Mutating a minibinder against an archaeal phosphohistidine phosphatase

Target sequence: MATRLIVMRHAKSSFLDGQQEDFERPLNEQGQKDAIMIGNQLLNLGWKPDIVMVSPSMRTMETLNLMGEEFIKTKCVTDSELYLADLYTLEDCVNKAPDDATTLLLGHNPGIEILVSSLSGQYRIMKEAYTALFKKSTENWMLEDILTPR

Starting binder sequence: MSLRERFLASFPDLDEEELLWLESALGIQEKRAARRKAAGRDAESLEAMIELIRDTLEERRRRFGEEGRR

This is the structural model for those sequences.
Amino acid sequence: MATRLIVMRHAKSSFLDGQQEDFERPLNEQGQKDAIMIGNQLLNLGWKPDIVMVSPSMRTMETLNLMGEEFIKTKCVTDSELYLADLYTLEDCVNKAPDDATTLLLGHNPGIEILVSSLSGQYRIMKEAYTALFKKSTENWMLEDILTPR
Amino acid sequence: MSLRERFLASFPDLDEEELLWLESALGIQEKRAARRKAAGRDAESLEAMIELIRDTLEERRRRFGEEGRR
């Protein structure tokens, strides 16, 4: 049984007129389509998560929900500290990821981009819905792929 | 080549809407850092992220000028 980690940035959201709080900002139409596409890609590759660690914001929760039923029914951990989390907080989540399981960490930039770059040892761009796939090898995370919503 | 220089290269051409929401998020992070420091907790990682956000916003404004200001 492999230990795997999926590090994902939420899908594209829109700026809404009026007094909307950032926490409540929803996905736009493209973001909705992209979330569905990434969910299907993950399942087709056999990367179904056993646990989800997700920011409680609207755009991260909507991304998760649109990825499909297999993601919705997965054990989900949320924490207000995951909203716009810094690298230290995200690394703590990675350290808590169980062995012999697939964990999805779904959050925000710049933290997600910094984390992916740190884990892979090389700068990696993480646009909305980008989804980095890691396998644990001995003591290190090895980047397998970065899925994009194209 | 510093970490900051690498991450500044990672935020080219953010659209105006994302810049606006990034400015809003900066305030949240600054309060979070202040609370960590007041509690005697390590805030170095958070402060590094705050500085990166500020530098990104300043660089974008320099490139395209400040819009909506008089």
């Amino acid at each position: 049984m492999a230990t795997r980690l999926i590090v994902m940035r939420h899908a594209k959201s829109s700026f809404l007129d009026g007094q909307q709080e950032d926490f409540e900002r929803p996905l736009n139409e493209q973001g909705q389509k992209d979330a569905i596409m990434i969910g299907n890609q993950l399942l087709n590759l056999g990367w179904k998560p056993d646990i989800v660690m997700v920011s409680p914001s609207m755009r991260t929760m909507e991304t998760l929900n649109l990825m499909g039923e297999e993601f919705i029914k997965t054990k989900c951990v949320t924490d207000s500290e995951l909203y716009l989390a810094d690298l230290y907080t995200l690394e703590d989540c990675v350290n808590k990821a169980p062995d012999d399981a697939t964990t999805l960490l779904l959050g925000h930039n710049p933290g997600i981009e910094i984390l992916v770059s740190s884990l892979s040892g090389q700068y990696r761009i993480m646009k909305e819905a980008y989804t980095a796939l890691f396998k644990k090898s001995t003591e290190n995370w090895m980047l397998e792929d970065i899925l994009t919503p194209r | 080549m510093s970490l900051r220089e690498r991450f500044l290269a990672s935020f080219p051409d953010l659209d105006e809407e994302e810049l606006l929401w990034l400015e809003s998020a900066l305030g949240i992070q600054e309060k979070r850092a202040a609370r960590r420091k007041a509690a005697g907790r390590d805030a170095e990682s958070l402060e590094a992220m705050i500085e990166l956000i500020r530098d990104t916003l300043e660089e974008r404004r320099r490139r395209f000028g400040e819009e909506g200001r008089r």

The site on this phosphatase mixes nonpolar and aromatic side chains, including F15, L84, I114 and Y123, with charged ones such as R9, K12, E81 and E113. The binder is a helical protein of 70 residues, initially without a reliable placement on the target. All structures and binding effects here come from evaluating modelled interfaces, not from measurement. Each step mutates the best design so far and is compared with it.

Q: Step 1 is S24->I + M49->Q, in the binder's second and third helices, where neither old residue has contacts we can trust. True or false: binding changes very little.

A: False; predicted binding improves greatly, and both mutations are kept. The binder now docks, with I24 against target F15 and D22. Q49 lies against target D86, P110 and I114 and hydrogen-bonds to the L87 backbone. A larger nonpolar side chain and a new polar anchor could each help, but their effects cannot be separated.

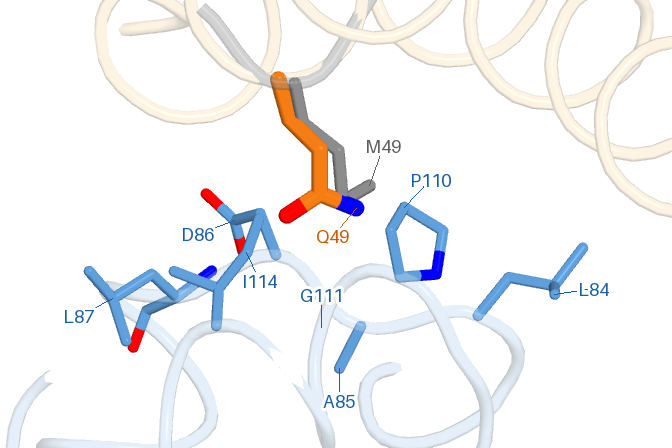
M49->Q, with the old side chain gray, the new one orange and target residues, including D86, L87, P110 and I114, blue. Only one of the repeated predictions is pictured each time, with dashes for its possible hydrogen bonds; the text follows the consensus of the predictions, so the two can differ.

Q: Step 2 is L22->I + L52->I. Binder L22 grazes target P110, and L52 rests on target I114. Should this variant bind worse?

A: Yes, it is predicted to bind worse and is dropped. I22 sits against P110, but I52 has no lasting contact. The pose shifts, and the binder's first helix loses contacts with target E113 and Y123. Isoleucine branches closer to the backbone than leucine, which may disturb the fit at either position.

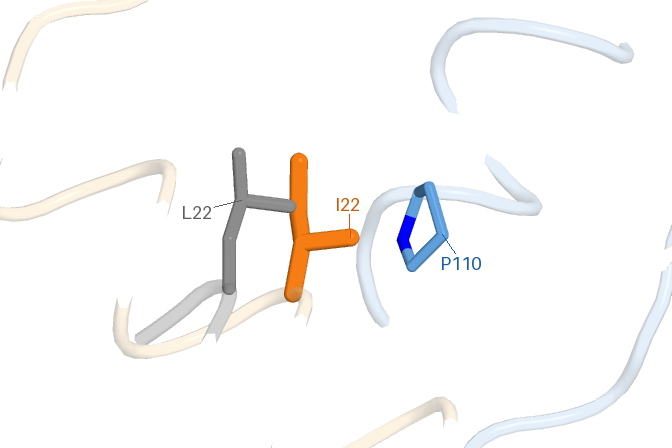
L22->I beside target P110.

Q: Step 3 is Q29->M. Binder Q29, in the second helix, touches target L84 and hydrogen-bonds to its backbone. Does binding get worse or better?

A: Most likely neither; the prediction is about the same, so Q29 stays. Methionine gives up the hydrogen bond but lies against target L84 and P110, perhaps an even trade.

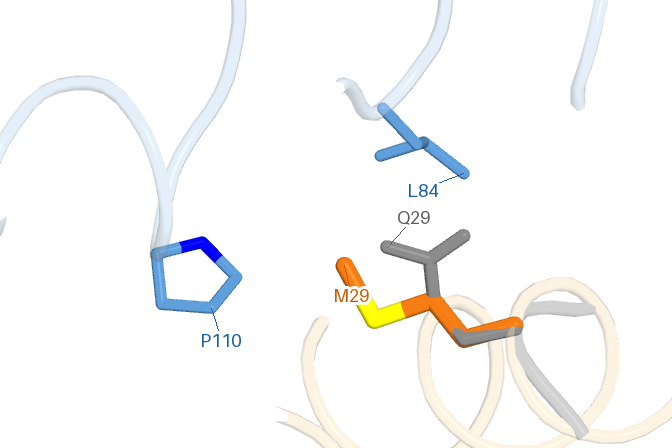
Q29->M with target L84 and P110.

Q: Step 4 is E17->Y + I24->F. Binder E17 forms a salt bridge with target K12, though it is near the like-charged target E128. I24 touches target F15 and D22. Will the target be bound less tightly?

A: Yes, far less tightly in the prediction, and the pair is discarded. The binder no longer has a reliable placement. Losing the salt bridge, crowding the interface with rings, or both could be responsible.

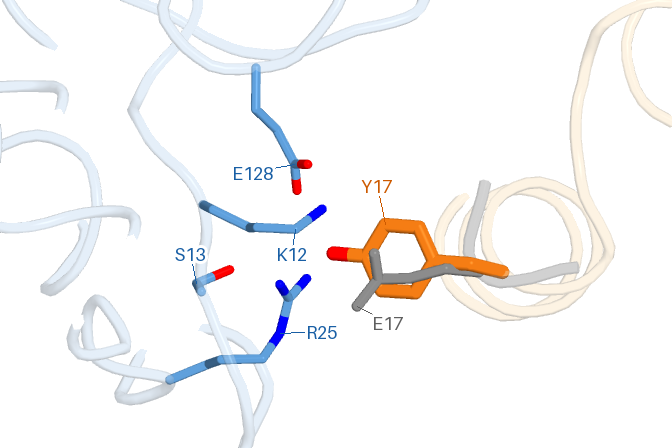
E17->Y overlaid on the earlier pose, with target K12, S13, R25 and E128.

Q: Step 5 is R6->Q + L22->R. Binder R6, in the first helix, leans on target Y123, while L22 only brushes target P110. Does this leave affinity intact?

A: Predicted affinity actually increases, and both mutations carry forward. Q6 keeps the Y123 contact and adds a hydrogen bond to its backbone, while R22 forms a salt bridge with target E113. Binder E17 and L20 now touch target F15, as I24 leaves it. Either new polar interaction could explain the gain.

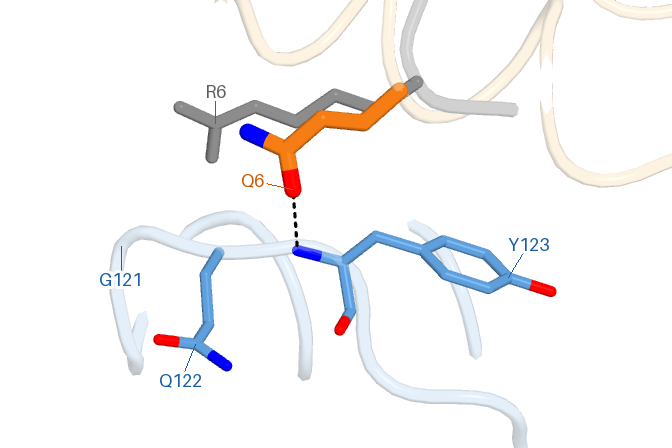
R6->Q with target G121, Q122 and Y123.

Q: Step 6 is Q6->E + L20->Q. Binder Q6 touches target Y123 and hydrogen-bonds to its backbone; L20, in the second helix, rests on target F15. True or false: binding hardly changes.

A: False; predicted binding deteriorates sharply, so neither is kept. E6 retains the hydrogen bond but no longer nestles against Y123, and Q20 only skims F15. More polar side chains probably suit these aromatic partners poorly, though the loss cannot be assigned to either alone.

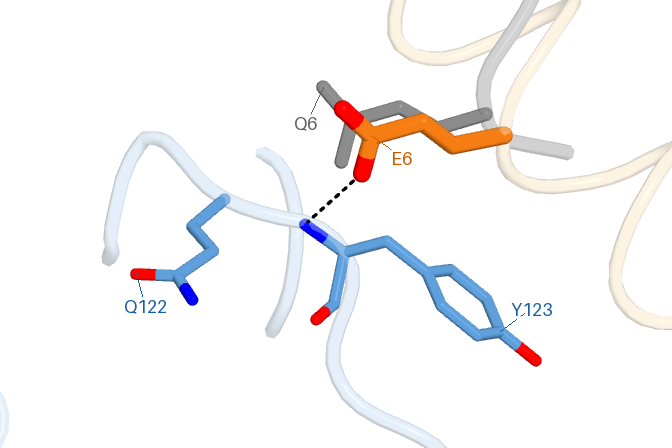
Q6->E with target Q122 and Y123.

Q: Step 7 is L20->R, replacing the same leucine against target F15. In deciding what to keep, should we expect worse binding?

A: Yes, the prediction is worse, and L20 stays. Arginine still lies against F15, so the contacts alone do not explain the drop. Together with step 6, it suggests that this ring prefers a nonpolar neighbor to a polar or charged one.

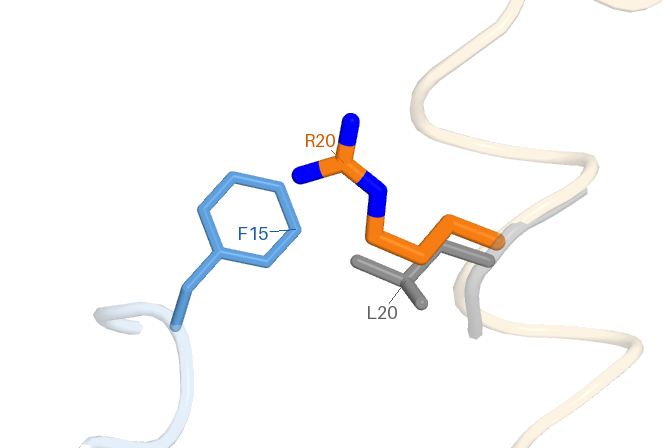
L20->R beside target F15.

Q: Step 8 is R32->W. Binder R32, in the second helix, hydrogen-bonds to the backbone of target Y83 and L84. Can you tell whether binding gets worse or better?

A: Much worse, by prediction, so R32 stays. Tryptophan touches the same residues without the hydrogen bonds, and binder E17, W21 and I24 lose contacts too. Arginine's long, flexible donor group probably anchors the helix to this target loop in a way a rigid ring cannot.

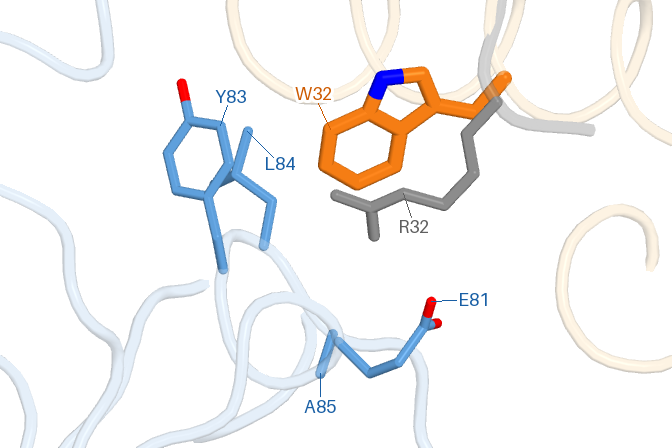
R32->W with target E81, Y83, L84 and A85.

Q: Step 9 is E18->H + W21->I, both in the second helix. Binder E18 forms a salt bridge with target R9, close to target E128. W21 lies against target F15 and R25 and hydrogen-bonds to E128. Will the target be held less tightly?

A: Yes, predicted binding is far weaker, and both are rejected. The model can no longer place the binder with confidence. The salt bridge and the broad ring disappear together, so either loss might be the cause.

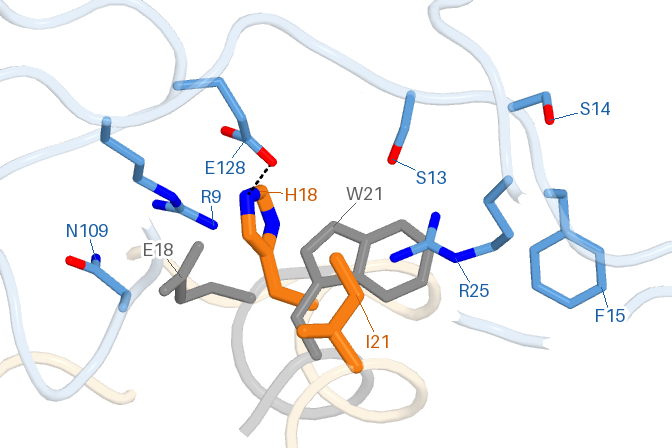
E18->H + W21->I with target R9, F15, R25, N109 and E128.

Q: Step 10 tries Q29->M again, now with Q6 and R22 in the binder. Q29 still hydrogen-bonds to the backbone of target L84. Is affinity left intact?

A: Yes, predicted affinity is about unchanged, and Q29 remains. M29 makes only glancing contact with L84, while the backbone of binder L46 gains a hydrogen bond to target D86. The glutamine's bond appears dispensable in both settings.

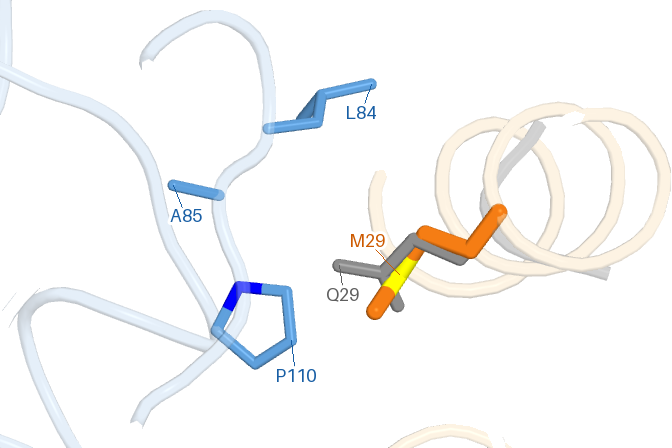
Q29->M with target L84, A85 and P110.

Q: Step 11 is L3->A + E18->Q. Binder L3, in the first helix, sits against target S117, S118 and Q122, and E18 pairs with target R9. True or false: this makes little difference to binding.

A: False; predicted binding deteriorates greatly, and the variant is dropped. No dependable pose remains. Alanine shortens the leucine's reach, while glutamine keeps glutamate's shape without its charge. Steps 9 and 11 both remove that charge, which points to the R9 salt bridge, but neither isolates it.

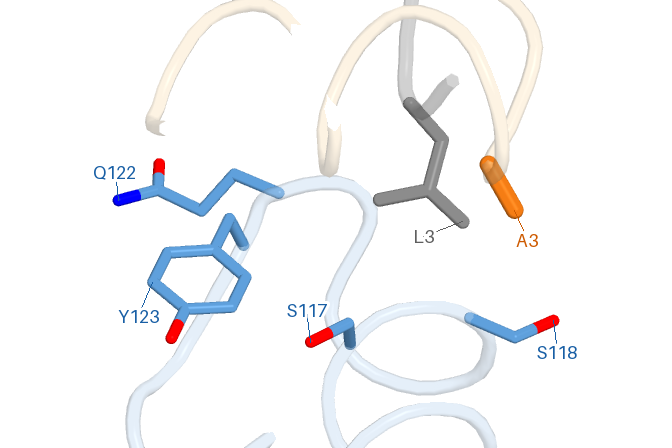
L3->A overlaid on the earlier pose, with target S117, S118, Q122 and Y123.

Q: Step 12 is F7->L. Binder F7, in the first helix, contacts target E113, I114, S117 and Y123. Should the variant bind worse?

A: No, it is predicted to bind better, and L7 is adopted. Leucine itself only grazes I114, but its neighbors rearrange. Binder L3 moves from target S117 and S118 onto I114, M1 reaches target Q122 and Y123, and Q6 loses its hydrogen bond. The smaller side chain may let the helix settle more comfortably.

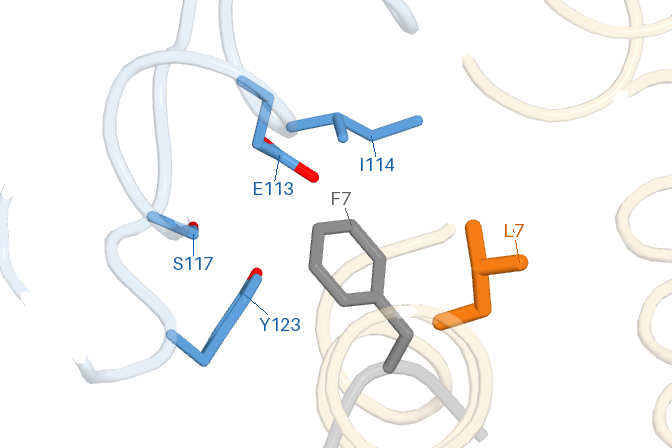
F7->L with target E113, I114, S117 and Y123.

Q: Step 13 is R36->W. Binder R36, late in the second helix, forms a salt bridge with target E81. Does binding get worse or better?

A: Better, most likely; the prediction improves, and W36 is kept. The ring lies against E81, which now pairs with binder R41 instead of R32 and R36. Binder I28 also reaches target D22, and Q49 settles against target L87. Tryptophan may add contact surface while another arginine takes over the charge pairing.

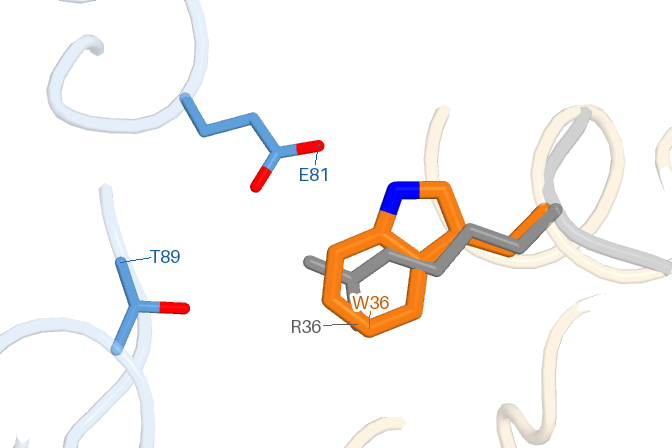
R36->W with target E81 and T89.

Q: Step 14 is L14->R. Binder L14 lies in the loop between the first two helices and has no persistent target contact. Will the target be bound less tightly?

A: Yes, less tightly in the model, so L14 stays. Arginine has no stable partner either, yet binder M1 and L3 lose their contacts while Q6 and L7 return to target Y123. The effect looks indirect: leucine may help position the first helix.

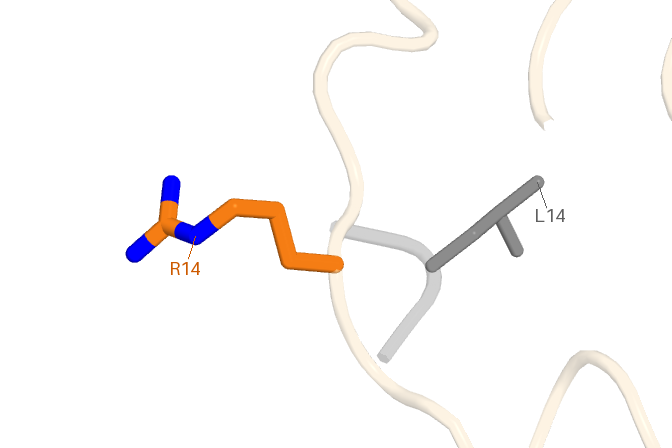
L14->R, with the old binder overlaid on the new pose and no target residue near enough to draw.

Q: Step 15 is L14->R + I50->V. Neither binder L14 nor I50, in the third helix, makes lasting contact with the target. Does affinity stay intact?

A: No, predicted affinity drops steeply, and the pair is discarded. Neither new residue engages the target, and the first helix rearranges much as in step 14. The larger loss suggests an added cost from valine, perhaps through looser packing inside the binder; target contacts do not account for it.

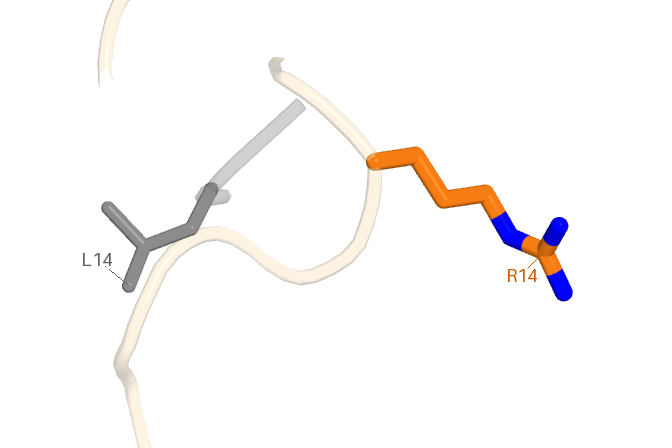
L14->R from the double mutant, with the old binder overlaid on the new pose and no target residue in range.

Q: Step 16 is W21->D. Binder W21 rests against target F15 and R25. True or false: binding changes very little.

A: True, according to the prediction, and W21 is retained. Aspartate forms salt bridges with target R9 and R25, though it lies near target E128. Charge pairing seems to compensate for the lost ring. The isoleucine in step 9 offered neither, but it was never tried alone.

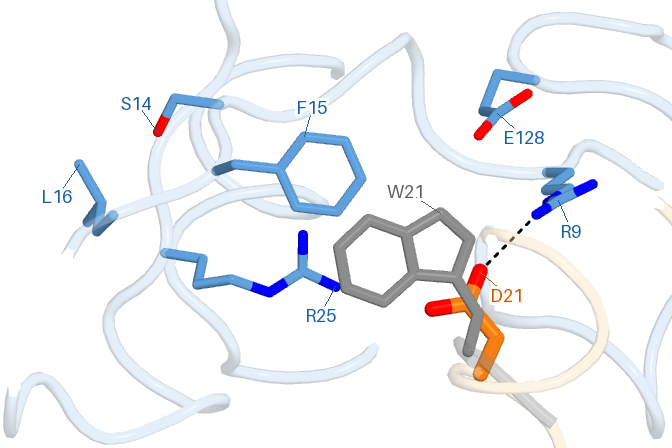
W21->D with target R9, F15, R25 and E128.

The best design overall comes from step 13 and carries R6->Q + F7->L + L22->R + S24->I + R36->W + M49->Q. It has a confidently modelled interface and is predicted to bind far better than the start.

Final binder sequence: MSLREQLLASFPDLDEEELLWREIALGIQEKRAARWKAAGRDAESLEAQIELIRDTLEERRRRFGEEGRR

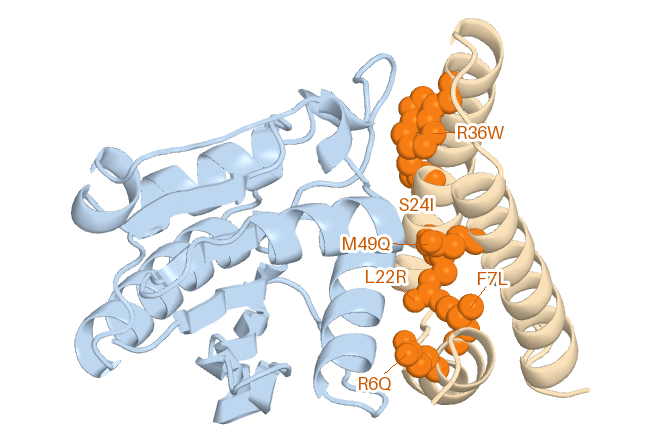
The final complex, with the target pale blue, the binder pale orange and side chains that differ from the start as orange spheres.

The predictions favor a binder whose second helix carries much of the interface. Single mutations support a nonpolar leucine at binder position 20, near target F15, and an arginine at 32 donating hydrogen bonds to the backbone of target Y83 and L84. Tryptophan suits position 36, with binder R41 available for target E81. Position 21 accepts tryptophan or aspartate, and position 29 glutamine or methionine.

Evidence from paired mutations is less certain. It favors glutamates at binder 17 and 18 for target K12 and R9, arginine at 22 for target E113, isoleucine at 24 by target D22, and glutamine at 49 for the target L87 backbone. The first helix does best with L3, Q6 and the smaller leucine at 7, along the target's I114, S117 and Y123 surface.

The predictions argue against arginine at binder 20, tryptophan at 32 and, more tentatively, removing the charge at 17 or 18. They also favor keeping L14 and probably I50, which appear to support binding without steadily touching the target.